The starting design is a nanobody set against nicotine blue oxidoreductase from Firmicutes bacterium HGW-Firmicutes-9, possibly just one domain of that protein. Its CDR3 loop runs along a target strand, while CDR1 and CDR2 rest on neighboring helices. Every structure and outcome here is computed, and none has been measured.

Target sequence: MKIGCVLLAAGAGKRFGGGKLLYTIEGEPMIARALHLFSALSFAARLCVTRAEAGEIQRRAFECGFPVAINPDPERGVGTSVAIATEAILAKEPSLDGILYAVADQPFLSVGSVKRLLEAFEAHPNDIVSLCAGARRGNPAIFPAQFYPELCALKEDTGGGAIIRRHPDRLRLVEVIDERELDDIDTKE

Starting nanobody: QVQLQESGGGLVQAGSSLRLACAATGSIDIISKMGWYRQAPGKQRGMVAIIFSAGFTSYADSVKGRFTISRDNAKNTVYLQMNSLKPEDTATYYCHANILGESGFVIDLGDYWGQGTQVTVSS

Folding the sequences together gives this model.
């Protein structure tokens, strides 16, 4: 089974005052924590999507084996980053059975929970699988190939959650090991 | 450095068929998607049919079941088979492609457009 990994790293972090993914959490930049986590797992293809001016993120992605796709206008919303990344990773590896979408601002995400997610997708390869903590659904999520047209059509601020809401019978939730793993970082506090 | 050349447009009667072709030439790396958009006078350009490098397709609702997009990878050419044409299909049809460009480890999806070909369907 061939699974691709898309790391979404195009957010500006405006509430953070810019440079959010380069701020350190427990001695390590958030982007580095995400890159190290996903480079420790086996994927048929990897891609990081970010903005043109984020040179340090681009360099770190390359060093961890992530080619970089540029979103030229990420202010249009996360849907544009997902669409660009999906098109680019499929141009490089058109035979992917599914694509994992991760965000780079969840510094407490564990390899163990991502392994559970991957195992669930391999057992149920026609389902959208997503991490959860109780009723709280979160990232990453894996989308099977039948959803690629919808992923490529995402626009503005409508991310993969919109697809999940349109297909509730296709959602399979996977409990995280620790509920803090779904926490994102929005401010320097 | 990349050029898209459309062919196959024309004037036909309602109910007729046409086949459009678009050939991509020049310095072509990987075409990530290719397809057709159309613009009628006074309207915005809209998607008609797209084929992605992974092989899946997308169609506007107004053409589903009547139009079929296909691709010849060896020739970097996309075709639009247009059956059961209606006067509402009258428009300029533009070929579009996204083509991967790589600069070191950075990937762009370059946007390329043809000059357009006229399709006129008389009632």
């Amino acid at each position: 089974m061939k699974i691709g990994c898309v790391l979404l790293a195009a957010g500006a972090g405006k509430r953070f005052g810019g440079g959010k993914l380069l701020y350190t959490i427990e001695g390590e930049p958030m982007i580095a924590r995400a890159l190290h986590l996903f480079s420790a797992l086996s994927f048929a293809a990897r891609l990081c999507v970010t903005r043109a001016e984020a040179g340090e993120i681009q360099r770190r992605a390359f060093e961890c084996g992530f080619p970089v796709a540029i979103n030229p206008d990420p202010e249009r919303g996360v849907g544009t980053s997902v669409a660009i990344a999906t098109e680019a990773i499929l141009a490089k590896e058109p035979s992917l059975d599914g694509i994992l979408y991760a965000v780079a601002d969840q510094p407490f995400l564990s390899v163990g929970s991502v392994k559970r997610l991957l195992e669930a997708f391999e057992a149920h390869p026609n389902d959208i699988v997503s991490l959860c903590a109780g009723a709280r659904r979160g990232n990453p999520a894996i989308f099977p190939a039948q959803f690629y047209p919808e992923l490529c059509a995402l626009k503005e601020d409508t991310g993969g959650g919109a697809i999940i809401r349109r297909h509730p019978d296709r959602l399979r939730l996977v409990e995280v090991i620790d509920e803090r793993e779904l926490d994102d970082i929005d401010t320097k506090e | 450095q990349v050029q898209l050349q459309e062919s196959g447009g024309g004037l036909v009667q309602a109910g007729s068929s046409l086949r459009l072709a678009c050939a991509a030439t020049g310095s072509i790396d990987i075409i990530s998607k290719m397809g057709w958009y159309r613009q009628a006078p006074g309207k915005q350009r809209g998607m008609v049919a797209i084929i992605f490098s992974a092989g899946f397709t997308s169609y506007a609702d107004s053409v589903k079941g009547r139009f079929t997009i296909s691709r010849d990878n060896a020739k970097n050419t996309v075709y639009l088979q247009m059956n059961s044409l209606k006067p509402e299909d009258t428009a300029t049809y533009y070929c579009h492609a996204n083509i991967l460009g790589e600069s070191g480890f950075v990937i762009d999806l370059g946007d390329y457009w043809g000059q357009g070909t006229q399709v006129t369907v008389s009632s």

Numbering is sequential along each chain and follows no antibody scheme. The binder's Phe105 and Ile107 form backbone hydrogen bonds with the target strand at Val68 and Ile70. On a target helix, Glu87 pairs with the binder's Lys33, and Lys92 with its Glu102. In CDR2, Phe56 lies against the target's Leu90, Tyr148, Pro149 and Cys152.

The first candidate combines Ser32Ala and Val106Ile, and the predicted result is a gain in binding. In CDR1, Ala32 gives up serine's hydrogen bond to the target's Glu87. In CDR3, valine met only the target's Ile70, whereas the longer isoleucine also reaches Gln58 and Val68. That wider coverage may outweigh the lost bond. Both edits enter the working design.

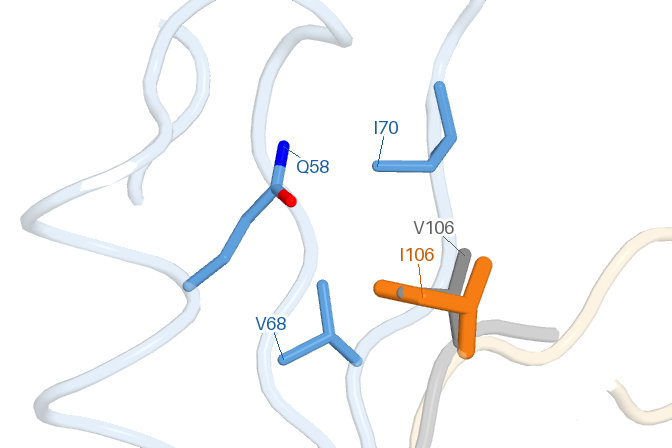
Val106Ile beside Gln58, Val68 and Ile70, with the old side chain gray, the new one orange and target residues blue. Dashes in these pictures mark polar contacts in a single prediction; the text follows the consensus of the predictions, so the two can differ.

Under Lys33Arg and Ile107Phe, predicted binding is worse. Arginine preserves the salt bridge to the target's Glu87, and phenylalanine adds Leu47 to the contacts isoleucine makes with Pro67 and Lys92. These contacts don't explain the decline, and both edits are dropped.

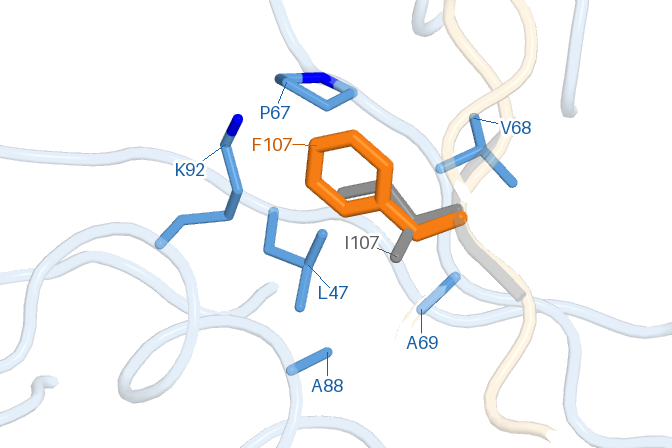
Ile107Phe near the target's Leu47, Pro67 and Lys92.

My read on Asn98Arg with Phe105Asn: probably a large gain in predicted affinity. At CDR3 position 98, a hydrogen bond to the target's Glu87 becomes a salt bridge, so this acid now has both Lys33 and Arg98 as positive partners. Asn105 loses the ring's packing on Gln58 and Val68, but keeps Phe62 and the backbone bond to Val68. It also meets Pro67 and hydrogen-bonds to the backbone of Phe66. Either edit could drive the gain, and both are kept.

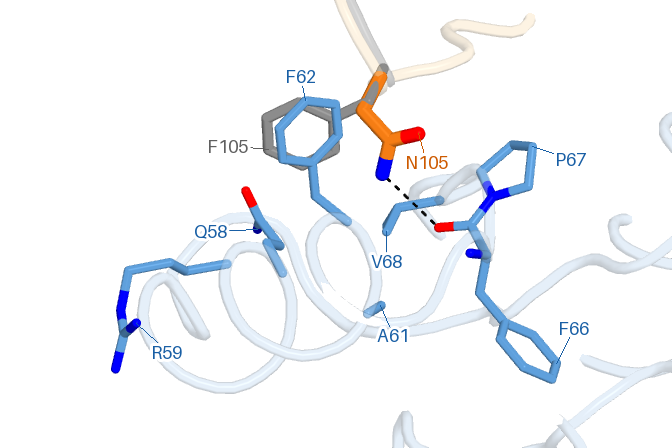
Phe105Asn among the target's Phe62, Phe66, Pro67 and Val68.

With Asp29Tyr, Phe52Tyr and Asp108Thr in place, the target is predicted to be engaged better than by the working design. Asp29 had no stable partner, while Tyr29 hydrogen-bonds to the target's Lys92. Tyr52 leans on Cys152 as phenylalanine did, and position 108 still only grazes Ile70. The new bond is the visible difference, though removing two negative charges may matter too. All three carry forward.

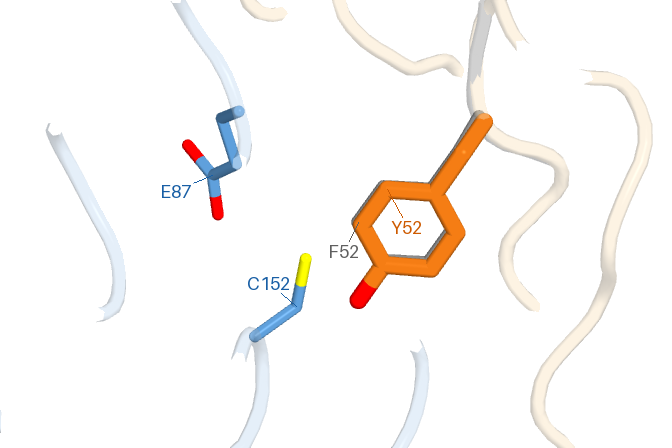
Phe52Tyr with the target's Glu87 and Cys152.

For Glu102Asp, Ile106Thr and Ile107Leu, the computed result is a large loss. The shorter Asp102 no longer bridges to the target's Lys92, and the small, polar Thr106 only brushes the patch isoleucine covered. Leu107 packs against Pro67 and Lys92 but loses the backbone bond to Ile70, while the binder's Asn105 lets go of Phe66 and Pro67. CDR3 seems to loosen at several points, and the working design stands.

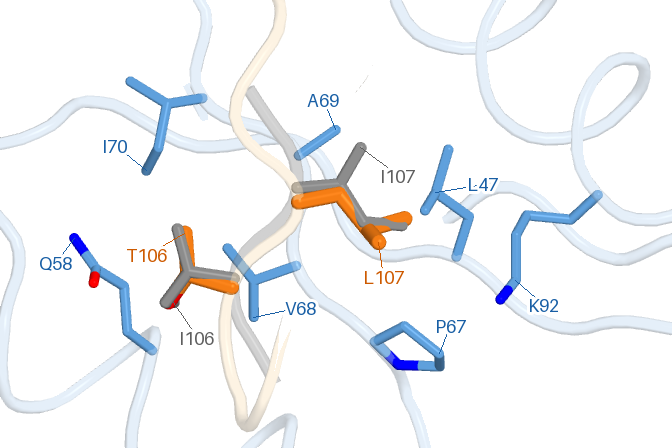
Ile107Leu and Ile106Thr along the target's Pro67, Val68 and Ile70.

Under Phe56Leu and Glu102Asp, binding is predicted to be far worse. Leucine retains the target's Tyr148 and Pro149 but misses Leu90 and Cys152, suggesting that it cannot fill the ring's space. Asp102 again loses Lys92, and the binder's Asn105 again slips from Phe66 and Pro67. Neither edit stays.

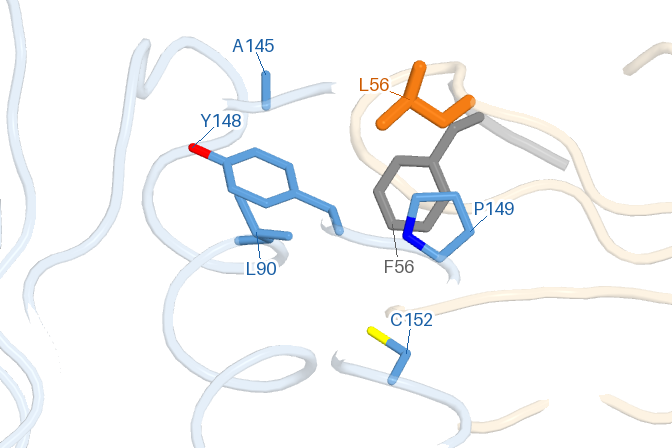
Phe56Leu facing the target's Leu90, Tyr148, Pro149 and Cys152.

I read Ser53Thr with Ile106Val as probably no real difference in predicted affinity. In CDR2, threonine loses serine's hydrogen bond to the backbone of the target's Leu90, and Val106 retreats to Ile70 alone. Parity despite this reversal argues against giving isoleucine sole credit for the first gain. The working design is unchanged.

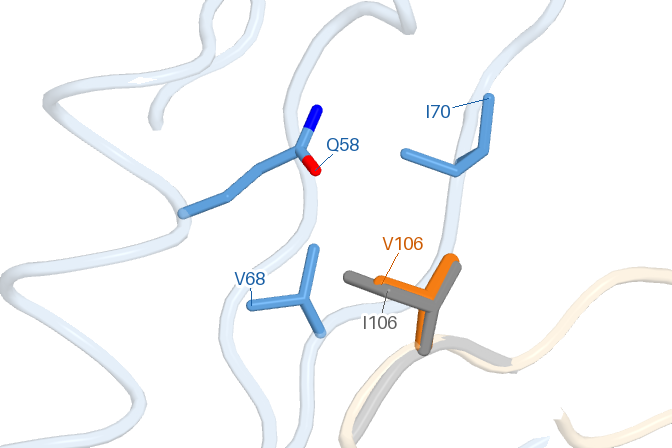
Ile106Val beside the target's Gln58, Val68 and Ile70.

With Tyr29Asn and Ile107Lys, the target is expected to be engaged about as well as before. Asn29 loses the hydrogen bond to the target's Lys92. Lys107 keeps its backbone bonds and lays its long chain against Leu47, Pro67 and Ala69, though its charge sits near the like charge of Lys92. Gains and costs may cancel, and neither edit is adopted.

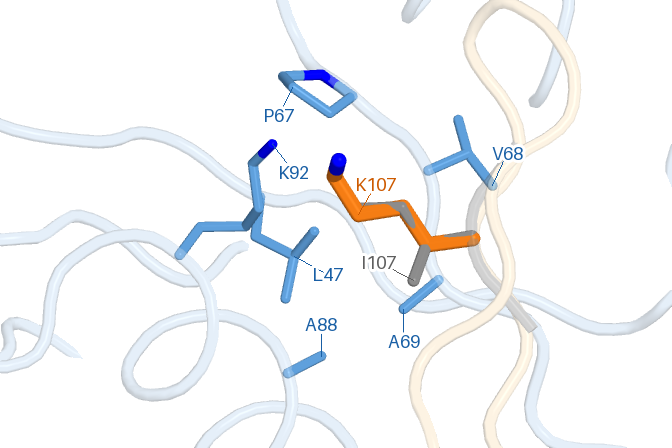
Ile107Lys near the target's Leu47, Pro67, Ala69 and Lys92.

For Ser53His and Asn105Trp, the prediction is parity with the working design. Histidine moves the hydrogen bond from the backbone of the target's Leu90 to that of Ala91, and packs against Pro94. Tryptophan trades asparagine's bond to Phe66 for broader packing over Phe62, Gly65, Phe66 and Pro67, keeping the backbone link to Val68. These look like even exchanges, and neither is taken up.

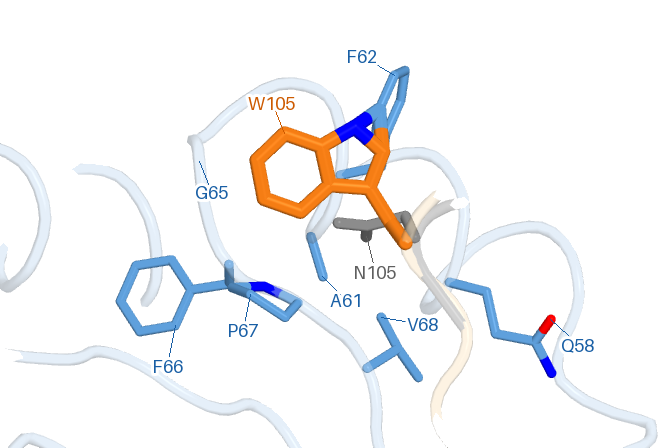
Asn105Trp over the target's Phe62, Gly65, Phe66 and Pro67.

Under Ser53Ala and Ile107Tyr, computed binding is essentially unaffected. Alanine cannot bond to the target's Leu90 but still touches Ala91. Tyr107 keeps the strand pairing and spreads across Leu47, Pro67, Ala69 and Lys92, while the binder's Glu102 loses its salt bridge. That bridge therefore seems dispensable in some settings. The working design stays as it is.

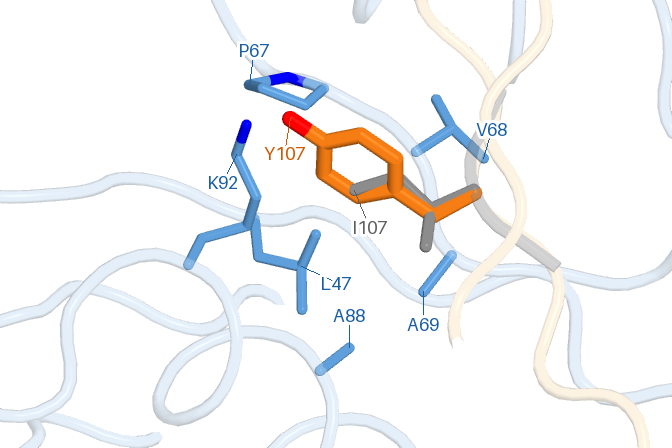
Ile107Tyr against the target's Leu47, Pro67, Ala69 and Lys92.

My read on Thr57Met with Ile107Ala: probably a loss in modelled affinity. CDR2's Thr57 only skimmed the target's Pro149, and methionine finds no lasting contact. Ala107 keeps the backbone bonds, but the binder's Leu100 comes off the target's Ala91. Less bulk at 107 might leave the loop poorly supported, although the methionine could also be responsible. Both are set aside.

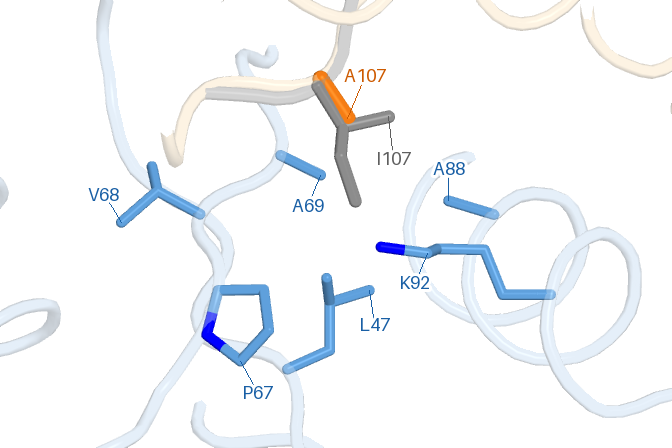
Ile107Ala beside the target's Pro67, Val68 and Ala69.

With Phe56Ile and Ile107Ser, predicted engagement is far worse. Isoleucine touches the target's Ala145, Tyr148 and Pro149 but, like leucine, misses Leu90 and Cys152. Ser107 keeps the strand pairing and adds a hydrogen bond to Lys92, yet the binder's Leu100 leaves Ala91 and its Asn105 loses the bond to Phe66. A new polar contact apparently cannot offset these losses, and the pair is discarded.

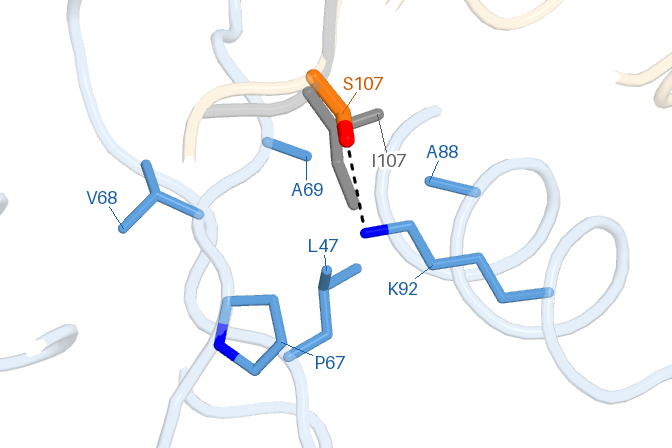
Ile107Ser near the target's Val68 and Lys92.

For Tyr29Phe, Phe56Asn and Arg98Tyr, the predicted result is a steep loss. The candidate cannot be placed reliably on the target, so its contacts are unknown. Chemically, it lacks the hydroxyl that suited the target's Lys92, the ring that covered Leu90 through Cys152, and a positive charge for Glu87. None of the edits is kept.

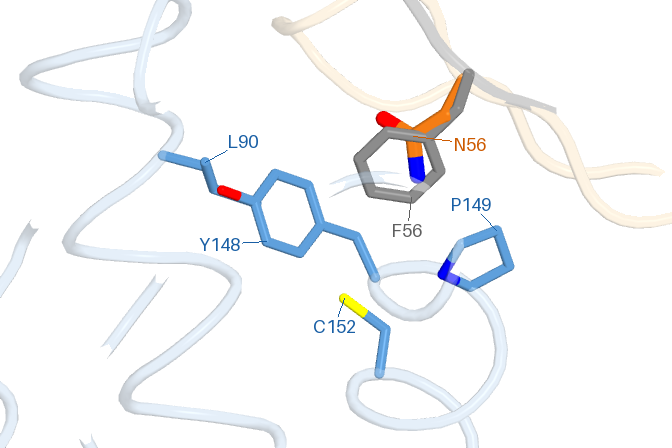
Phe56Asn, laid onto the earlier design's pose, with the target's Leu90, Tyr148, Pro149 and Cys152.

Under Lys33Tyr and Ile106Tyr, expected binding is much worse. Tyr33 still touches the target's Glu87 but has no charge for a salt bridge. Tyr106 holds Val68 and Ile70 while losing Gln58, and the neighboring Asn105 loses its bonds to Phe66 and Val68. The bulky ring may disturb the strand pairing. Both edits are dropped.

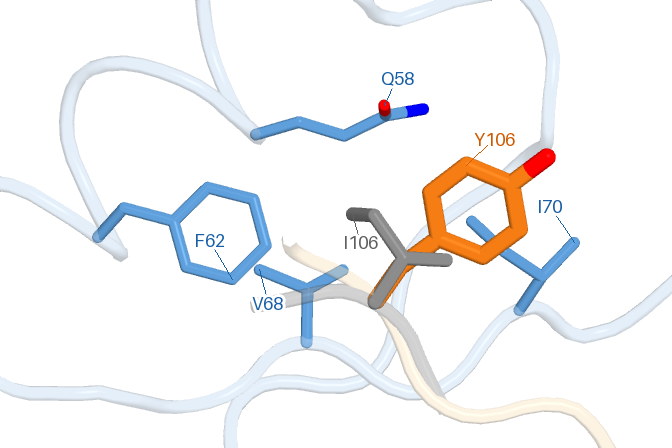
Ile106Tyr among the target's Gln58, Phe62, Val68 and Ile70.

I read Phe56Ser with Ile106Arg as a large drop in predicted affinity. Serine keeps only a glancing contact with the target's Pro149. Arginine skims Ala52, Gln58 and Val68 and leaves Ile70. Both edits put polar groups where hydrophobic ones packed, a likely reason for the loss, and neither is retained.

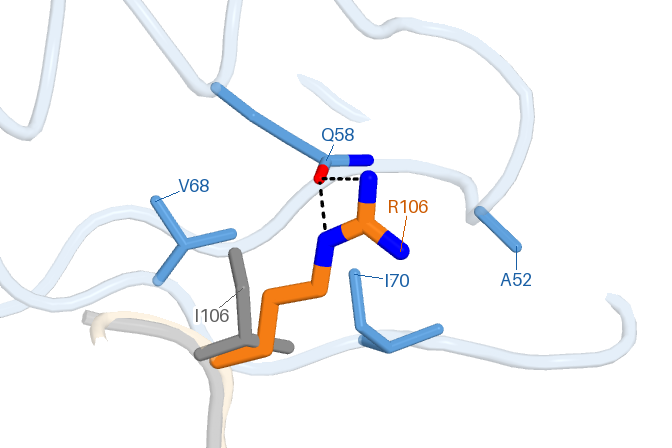
Ile106Arg near the target's Ala52, Gln58, Val68 and Ile70.

With Glu102Arg and Ile107Phe, the target is predicted to be engaged less well. Reversing the charge at 102 removes the salt bridge to the target's Lys92. Phe107 packs on Pro67 and Lys92 with its backbone bonds intact, while the binder's Leu100 shifts from Ala91 to Ala88. Phe107 has now appeared in two weaker candidates, so the charge reversal may not be the whole cause. The working design holds.

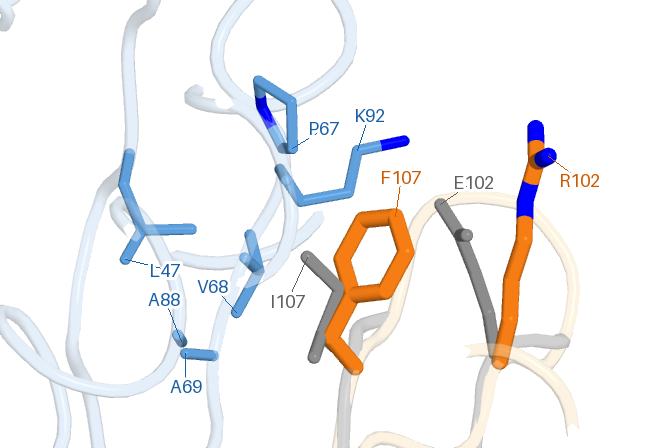
Ile107Phe and Glu102Arg, with the target's Pro67, Val68 and Lys92.

The best design overall is the fourth candidate, carrying Asp29Tyr, Ser32Ala, Phe52Tyr, Asn98Arg, Phe105Asn, Val106Ile and Asp108Thr. It is predicted to bind far better than the start, with a confidently modelled interface.

Final nanobody: QVQLQESGGGLVQAGSSLRLACAATGSIYIIAKMGWYRQAPGKQRGMVAIIYSAGFTSYADSVKGRFTISRDNAKNTVYLQMNSLKPEDTATYYCHARILGESGNIITLGDYWGQGTQVTVSS

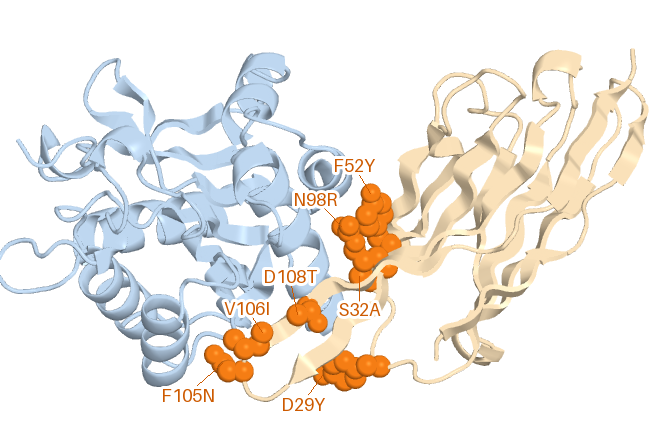
The whole final complex, with the target pale blue, the binder pale orange and side chains that differ from the start as orange spheres.

So what does this target want? Since the edits came in groups, the lessons for single positions are inferences. The predictions favor positive side chains at binder positions 33 and 98, facing the target's Glu87. They also favor phenylalanine at 56, spanning Leu90, Tyr148, Pro149 and Cys152: every candidate that replaced it fared far worse.

In CDR3, the predictions favor keeping the backbone of 105 and 107 paired with the target's Val68 and Ile70, with a branched hydrophobic residue, isoleucine or valine, at 106. Asparagine or tryptophan serves at 105, and isoleucine, lysine or tyrosine at 107. Glutamate at 102 suits the target's Lys92, though its salt bridge is not always needed, and positions 29 and 53 allow some variety. The choices to avoid, on these predictions, are smaller side chains at 56, polar or bulky ones at 106, aspartate or arginine at 102, phenylalanine or very small residues at 107, and any loss of positive charge beside Glu87.